The target is a crossover junction endodeoxyribonuclease from Schitoviridae.

Target sequence: MKTSLKIVGCDPSWRNWGIAIGNVSLATGDLKIIDMRVILTGIKEDHTKRKSQLDIESAELLCEGVRNAIDGADIVTVEVPYGSQNASAAKGQGICMGVLGSVKEDHFVYVTPQSVKKIIGDPKATKGDVVRWCVARHPEAPWPMHQGKVNISKAEHMADAIVSIYAAAQTKEFKQLISEYKNANQV

Starting nanobody, numbered sequentially along the chain: QVQLQESGGGLVQAGGSLRLSCAASGGTFSLYSMGWFRQAPGKEREFVAASDWDGSITYYADSVRGRFTISRDNAKNTVYLEMNSLKPEDTAVYYCAAVEDNIFGLIKPETYDFWGQGTQVTVSS

Modelled complex:
Amino acid sequence: MKTSLKIVGCDPSWRNWGIAIGNVSLATGDLKIIDMRVILTGIKEDHTKRKSQLDIESAELLCEGVRNAIDGADIVTVEVPYGSQNASAAKGQGICMGVLGSVKEDHFVYVTPQSVKKIIGDPKATKGDVVRWCVARHPEAPWPMHQGKVNISKAEHMADAIVSIYAAAQTKEFKQLISEYKNANQV
Amino acid sequence: QVQLQESGGGLVQAGGSLRLSCAASGGTFSLYSMGWFRQAPGKEREFVAASDWDGSITYYADSVRGRFTISRDNAKNTVYLEMNSLKPEDTAVYYCAAVEDNIFGLIKPETYDFWGQGTQVTVSS
Repeated sequence: MKTSLKIVGCDPSWRNWGIAIGNVSLATGDLKIIDMRVILTGIKEDHTKRKSQLDIESAELLCEGVRNAIDGADIVTVEVPYGSQNASAAKGQGICMGVLGSVKEDHFVYVTPQSVKKIIGDPKATKGDVVRWCVARHPEAPWPMHQGKVNISKAEHMADAIVSIYAAAQTKEFKQLISEYKNANQV
Repeated sequence: QVQLQESGGGLVQAGGSLRLSCAASGGTFSLYSMGWFRQAPGKEREFVAASDWDGSITYYADSVRGRFTISRDNAKNTVYLEMNSLKPEDTAVYYCAAVEDNIFGLIKPETYDFWGQGTQVTVSS
């Protein structure tokens, strides 16, 4: 009998793809964040390779890392950014969309940047504010620490991934998945 | 912002029924998950029932499952707790609570930002 759901939140970024892995209890609705990752493609410049080859290697690292993180997930939540106004941001976004297209399954729930910002309630919130919001709600999560404090710069992408879970929980799709599993347990 | 007012408490015989209401004002009720908690003298506040903002997800404490029903009427900005088969152990002050835009951790009092003043329920033998 299934007692919890594995939820994986994603904050897509071609350089720093944030991942939060958690469990939701079907009996209590408690969300526990049990693992957090950032897939880094911040590849040091390699003058022996063309930029297109480095971009392909970035996409490969992202695909491998995302597939590994979502293995066995019951729900995957993903912030999908709006279209970009500049070429550099458009490339990164395109790589992220390609990765998503390669790894997506039926249990992906997509959210907008606007819905993510709504969760925090302050559109001017700093990355530090978002990290603090997440720490207050998930103090037991394995936050990266520096000198006894949460390391904001390492944690920011992980926190954004957590917020994508909360934003997805606003959607009918996410709530229906929860309800279906709860109902299945009653038989 | 949101203000919560419970009503419907009182004295009832064991085995009886009672319906609590919690009226919300000053906010957008359809954005709030709602919880019912209770506290008997000398005891810690305990979770009773919770509903997300559209009623699609509900939780109940084991001690009340099958006897109590949480429901909501978003047109009236009100959440209800229907209490059936009441026992003396259900005697407590019942509190309504609200949190905006959250379906997680609804069994924990610290999840909620807004609280009512409470209504007394007394179940006699």

All structures and outcomes here come from computation, and none from measurement.

The first step mutates the nanobody's aspartate 54 to tyrosine, which in the prediction appears highly detrimental to binding. Asp54, in CDR2, forms a salt bridge with the target's Lys175. Tyrosine removes the charge and adds bulk, but the complex cannot be modelled reliably, so its contacts are unknown.

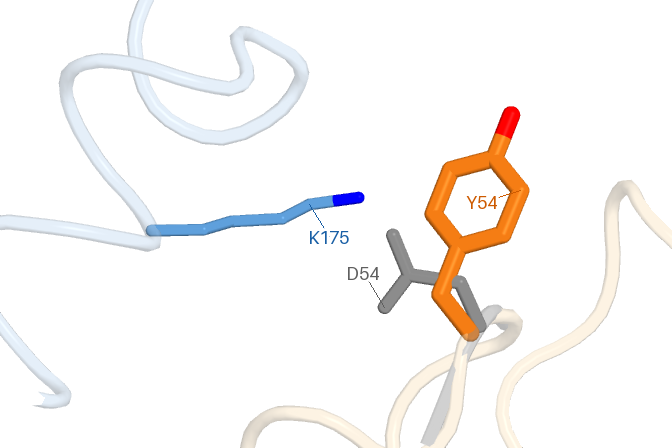
Aspartate 54 to tyrosine, with the old side chain in gray, the new one in orange and the target's Lys175 in blue. Here and below, any dashes link polar atoms that lie close in one sampled model; the text follows the consensus of the predictions, so the two can differ.

Versus the running best, still the starting design, mutating aspartate 54 to serine is predicted to give a much weaker binder. Serine makes no lasting contact, and the backbone hydrogen bonds from binder Ser56 and Thr58 to target Ser179 and Lys182 also disappear. The salt bridge may help hold this whole stretch of CDR2 in place.

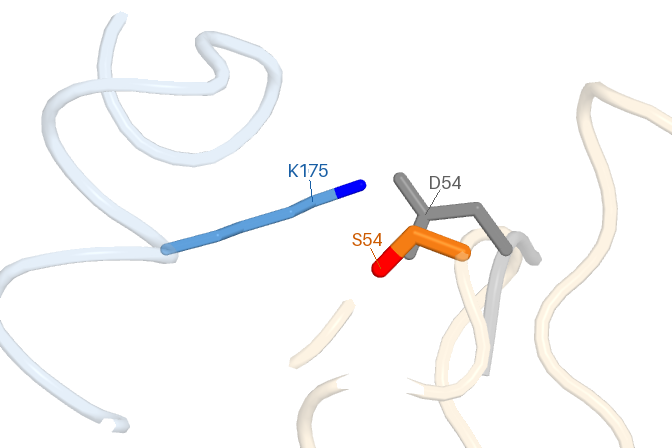
Aspartate 54 to serine, shown with the target's Lys175.

After threonine 58 to phenylalanine, phenylalanine 104 to leucine and isoleucine 107 to phenylalanine, the modelled interface is plausibly far less stable. Positions 58 and 107 keep their contacts. In CDR3, Phe104 nestles among the target's Val24, Leu31, Ile165, Tyr166, Ala169 and Phe174, whereas leucine reaches only Tyr166 and Ala169. An underfilled hydrophobic pocket is a likely cost, although no mutation is isolated.

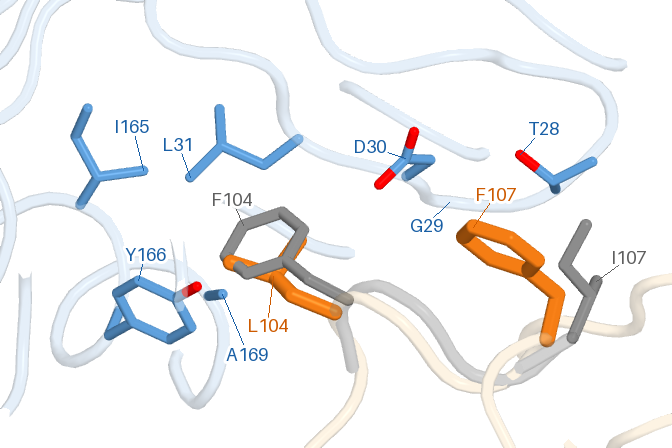
Phenylalanine 104 to leucine and isoleucine 107 to phenylalanine, with target Thr28, Asp30, Tyr166 and Ala169.

Isoleucine 103 to proline appears very damaging to predicted binding. This CDR3 isoleucine rests against the target's Ala169, Phe174 and Lys175, while proline only grazes the surface, and the backbone hydrogen bonds of binder Ser56 and Thr58 are lost. Proline has less reach and may also distort the loop.

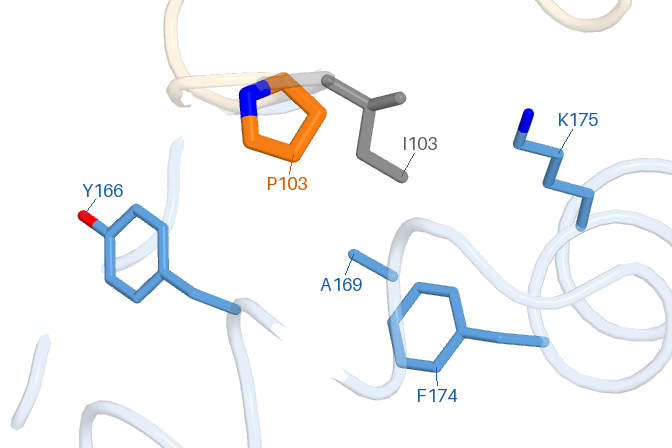
Isoleucine 103 to proline, with target Tyr166, Ala169, Phe174 and Lys175.

Compared with the running best, the isoleucine 107 to serine variant is expected to be the stronger binder. Ile107, in CDR3, lies against the target's Thr28 and Asp30. Serine still touches Thr28 and adds a hydrogen bond to Asp30, whose carboxylate presumably prefers a hydroxyl to a hydrocarbon neighbor. The mutation is carried forward.

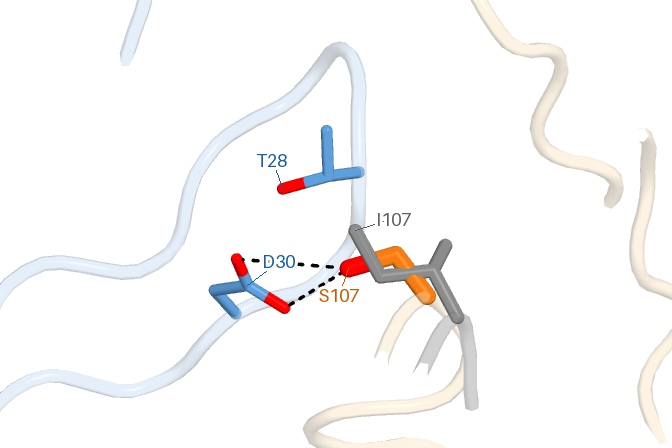
Isoleucine 107 to serine, beside target Thr28 and Asp30.

The computed interface after glycine 105 to threonine is plausibly less stable. Gly105 joins the target's Gly29 through a hydrogen bond between backbones. Threonine keeps this and adds one to the backbone of target Leu31, so the contacts do not explain the decline. Perhaps CDR3 favors a shape that glycine adopts more easily.

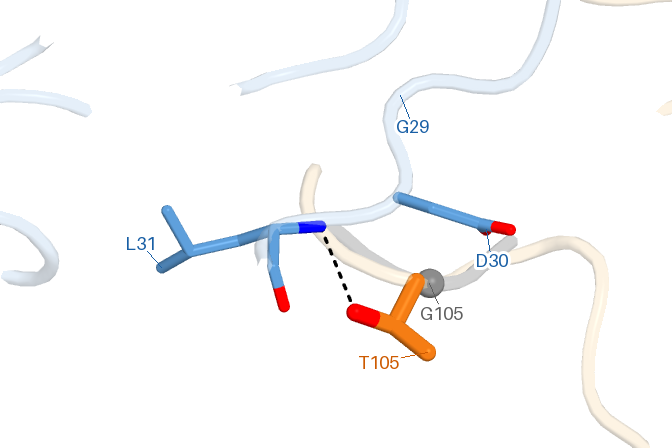
Glycine 105 to threonine, with target Gly29, Asp30 and Leu31.

Phenylalanine 104 to glycine appears severely detrimental to modelled binding. The ring that filled the pocket between the target's strands and helices is gone, and no dependable arrangement of the complex emerges. This suggests that Phe104 is an anchor.

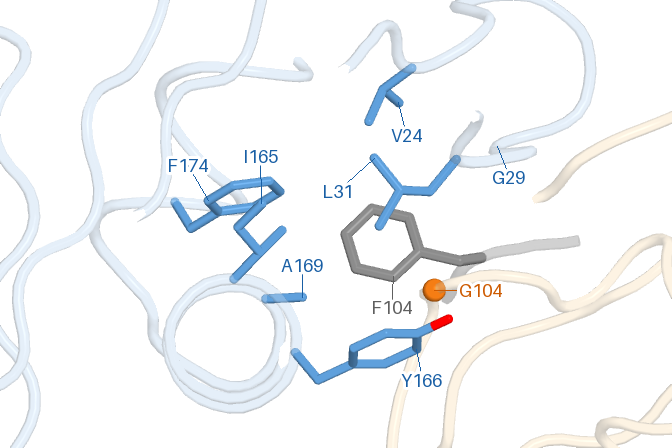
Phenylalanine 104 to glycine, with target Val24, Leu31, Tyr166 and Phe174.

The next step combines glutamate 100 to lysine, aspartate 101 to glycine and lysine 108 to arginine, and is predicted to give a stronger binder than the running best. These CDR3 contacts hardly change: position 100 has no persistent partner, 101 keeps its backbone hydrogen bond to target Gln170, and 108 only brushes target Asp30. The loop becomes more positive, but the contacts neither explain the gain nor single out a mutation. All three are carried forward with Ser107.

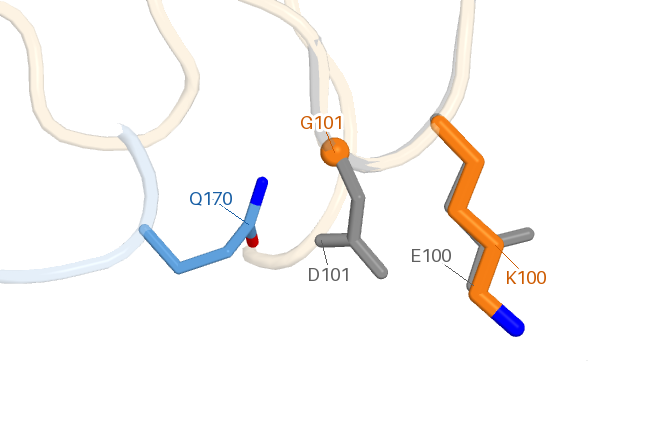
Aspartate 101 to glycine and glutamate 100 to lysine, with target Gln170.

With serine 56 to threonine, asparagine 102 to tyrosine and glycine 105 to tyrosine, the interface is predicted to be less stable. The backbone hydrogen bonds at 56 and 105 survive. Thr56 adds contact with target Lys175, Tyr105 with target Asp30 and Leu31, and binder Arg108 gains a salt bridge to Asp30, while position 102 stays peripheral. These added contacts leave the decline unexplained, though it echoes the earlier replacement of Gly105.

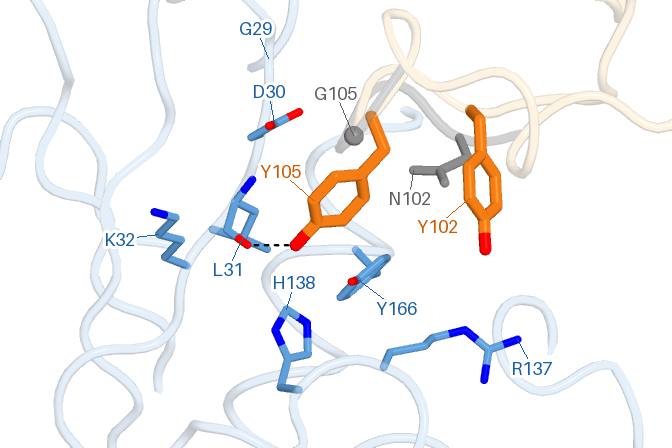
Glycine 105 to tyrosine and asparagine 102 to tyrosine, with target Gly29, Asp30, Leu31 and Arg137.

Serine 107 to aspartate appears strongly detrimental to computed binding. The hydrogen bond to the target's Asp30 gives way to two negative charges side by side. Their repulsion probably outweighs the salt bridge that binder Arg108 gains with Asp30.

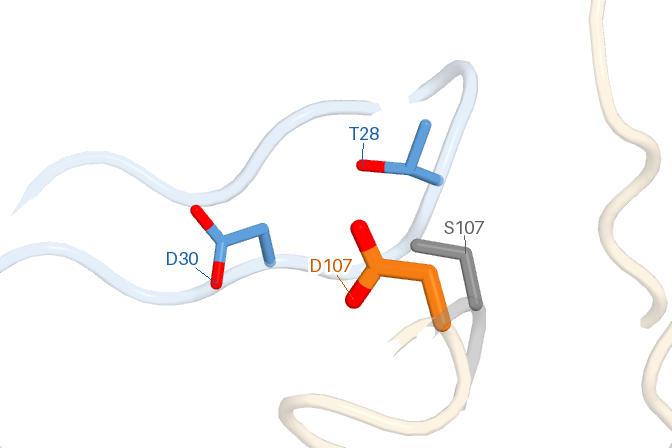
Serine 107 to aspartate, beside target Thr28 and Asp30.

Against the running best, the isoleucine 57 to threonine variant is expected to bind far more weakly. Ile57, in CDR2, lies along a target helix at Lys175, Ile178 and Lys182. The smaller, polar threonine only skims Lys182, and binder Ser56, Tyr59 and Ile103 also lose contacts with that helix. Lysines have long hydrocarbon stems, which may be why this charged surface suits a hydrophobic partner.

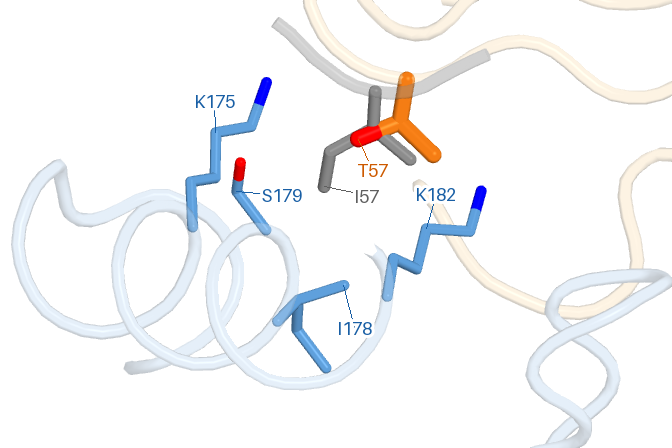
Isoleucine 57 to threonine, with target Lys175, Ile178, Ser179 and Lys182.

The modelled interface after phenylalanine 104 to isoleucine is plausibly much less stable. Isoleucine touches most of the pocket but misses target Ile165. Binder Trp53 loses target Gln170 and Ser56 loses its hydrogen bond, while Ile103 and Arg108 gain contacts. Hydrophobicity alone seems insufficient without the ring's size and flat shape.

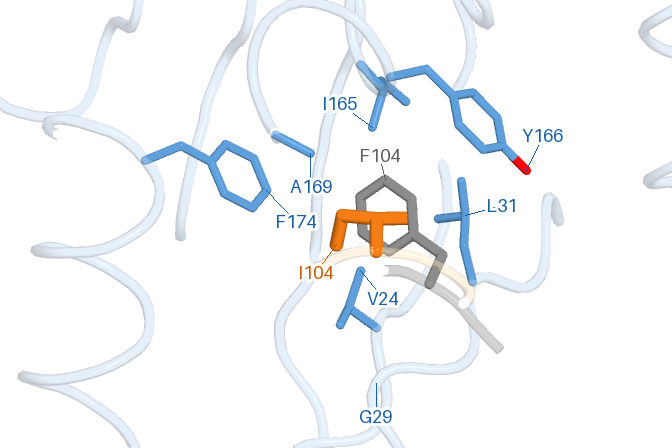
Phenylalanine 104 to isoleucine, with target Val24, Leu31, Ile165 and Phe174.

Serine 56 to alanine appears inconsequential for predicted binding. The hydrogen bond to target Ser179 uses the binder's backbone and persists with alanine, so the hydroxyl seems dispensable. The running best retains serine.

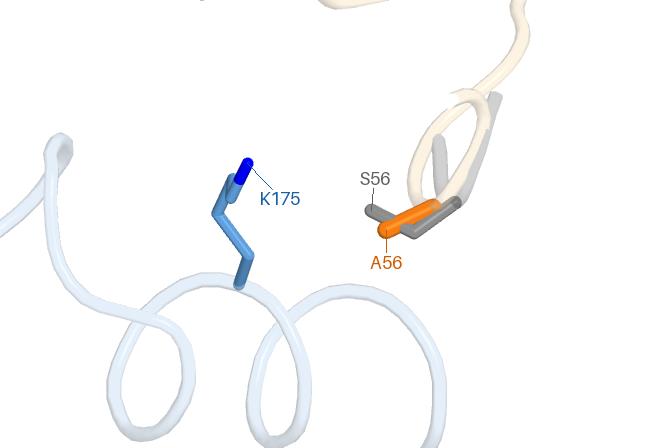
Serine 56 to alanine, shown with target Lys175.

Versus the running best, the variant with tryptophan 53 to glycine, isoleucine 57 to threonine and serine 107 to threonine is predicted to be much the weaker binder. Trp53, in CDR2, leans on target Gln170 and Lys175, but neither Gly53 nor Thr57 holds a contact. Thr107 touches target Thr28 without bonding to Asp30. Since Thr57 is very costly alone, the share of the other mutations is unclear.

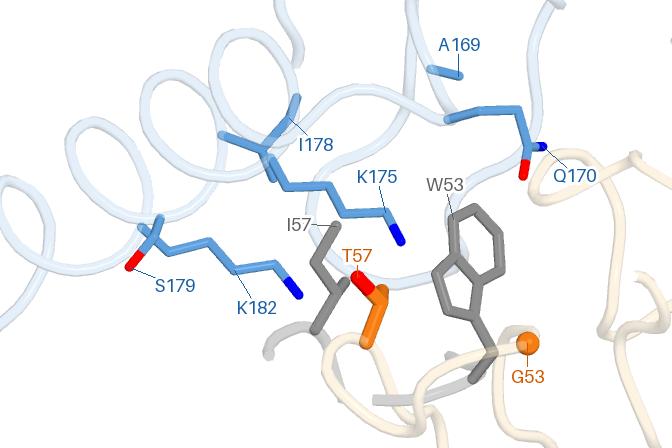
Isoleucine 57 to threonine and tryptophan 53 to glycine, with target Gln170, Lys175, Ile178 and Lys182.

After glycine 101 to threonine, the computed interface is plausibly about as stable as before. The backbone hydrogen bond to target Gln170 remains, and the new hydroxyl bonds to the same residue. That bond may merely replace one to water. Glycine stays in the running best.

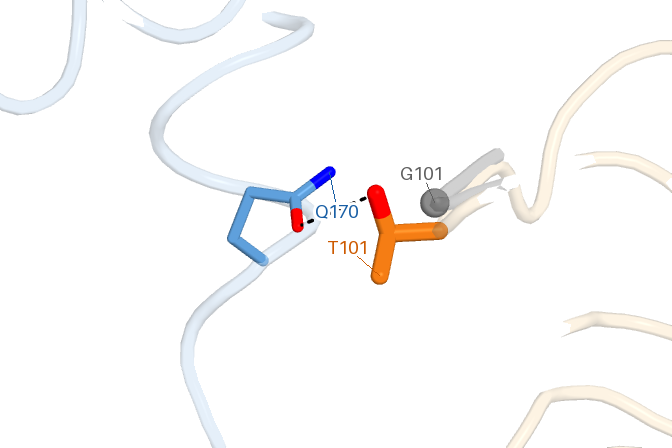
Glycine 101 to threonine, beside target Gln170.

Together, aspartate 54 to glutamate, glycine 101 to serine and serine 107 to isoleucine appear detrimental to predicted binding. Glu54 preserves the salt bridge with target Lys175 and also reaches Lys172. However, Ser101 touches target Gln170 without the backbone hydrogen bond, and Ile107 gives up the bond to target Asp30, although binder Arg108 gains a salt bridge there. Reversing the earlier gain at 107 probably contributes.

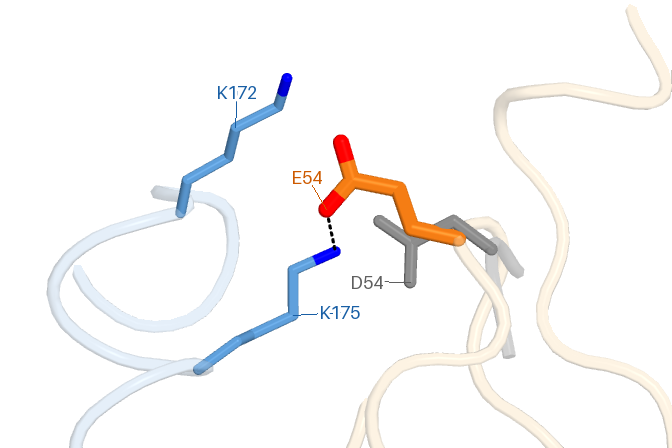
Aspartate 54 to glutamate, with target Lys172 and Lys175.

Relative to the running best, the serine 107 to histidine variant is expected to be the weaker binder. Histidine sits against target Thr28 and Asp30 but lacks serine's hydrogen bond. Once again, a new salt bridge from binder Arg108 to Asp30 does not seem to compensate.

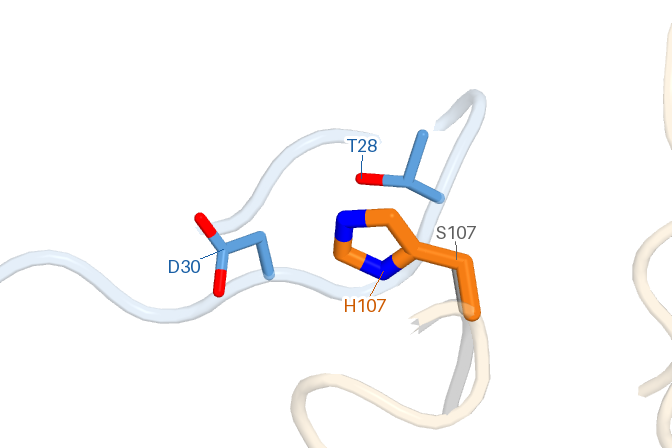
Serine 107 to histidine, beside target Thr28 and Asp30.

The modelled interface after serine 56 to aspartate, asparagine 102 to phenylalanine and glycine 105 to threonine is plausibly far less stable. Asp56 trades the backbone hydrogen bond to target Ser179 for a salt bridge with Lys175. Phe102 settles against target Trp133 and Tyr166, Thr105 keeps the bond to target Gly29, and Arg108 engages target Asp30 and Arg137. Thr105 is unfavorable alone, but the contacts do not account for so large a loss.

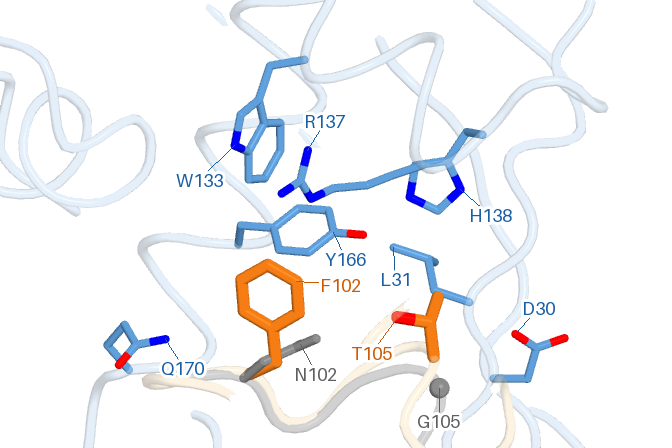
Asparagine 102 to phenylalanine and glycine 105 to threonine, with target Asp30, Leu31, Trp133 and Tyr166.

The best design overall carries glutamate 100 to lysine, aspartate 101 to glycine, isoleucine 107 to serine and lysine 108 to arginine. It is predicted to bind far better than the starting nanobody, and its interface is modelled with confidence.

Final sequence: QVQLQESGGGLVQAGGSLRLSCAASGGTFSLYSMGWFRQAPGKEREFVAASDWDGSITYYADSVRGRFTISRDNAKNTVYLEMNSLKPEDTAVYYCAAVKGNIFGLSRPETYDFWGQGTQVTVSS

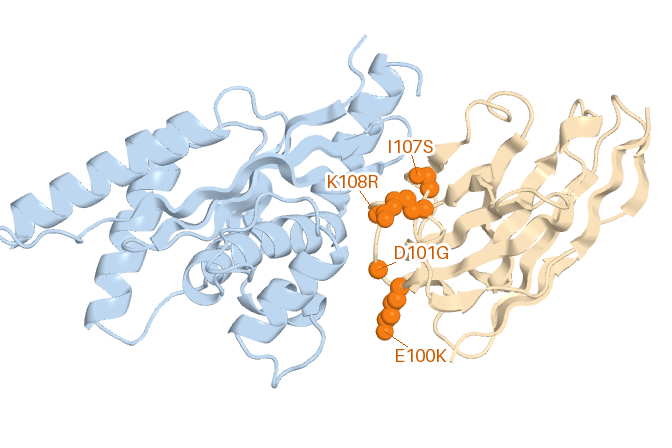
The whole final complex, with the target in pale blue, the binder in pale orange and side chains that differ from the start as orange spheres.

For this target, the predictions favor a binder with well-fitted hydrophobic side chains: the Phe104 ring in the pocket, Ile103 beside it and Ile57 along the helix. Around the target's Lys175 they favor an acid at binder position 54, accompanied in the model by a salt bridge from Asp52 and the ring of Trp53. Facing the target's Thr28 to Leu31 stretch, they favor glycine at 105 and a small hydrogen bond donor at 107, where only serine among the residues tried bonds to target Asp30. Lys100, Gly101 and Arg108 are favored as a group. Positions 56 and 101 bond through their backbones and tolerate alanine and threonine, respectively.

The predictions disfavor shrinking or reshaping the hydrophobic anchors, removing the charge at 54, enlarging Gly105 and placing an acid at 107. Extra contacts elsewhere do not make up for such changes in any variant tried.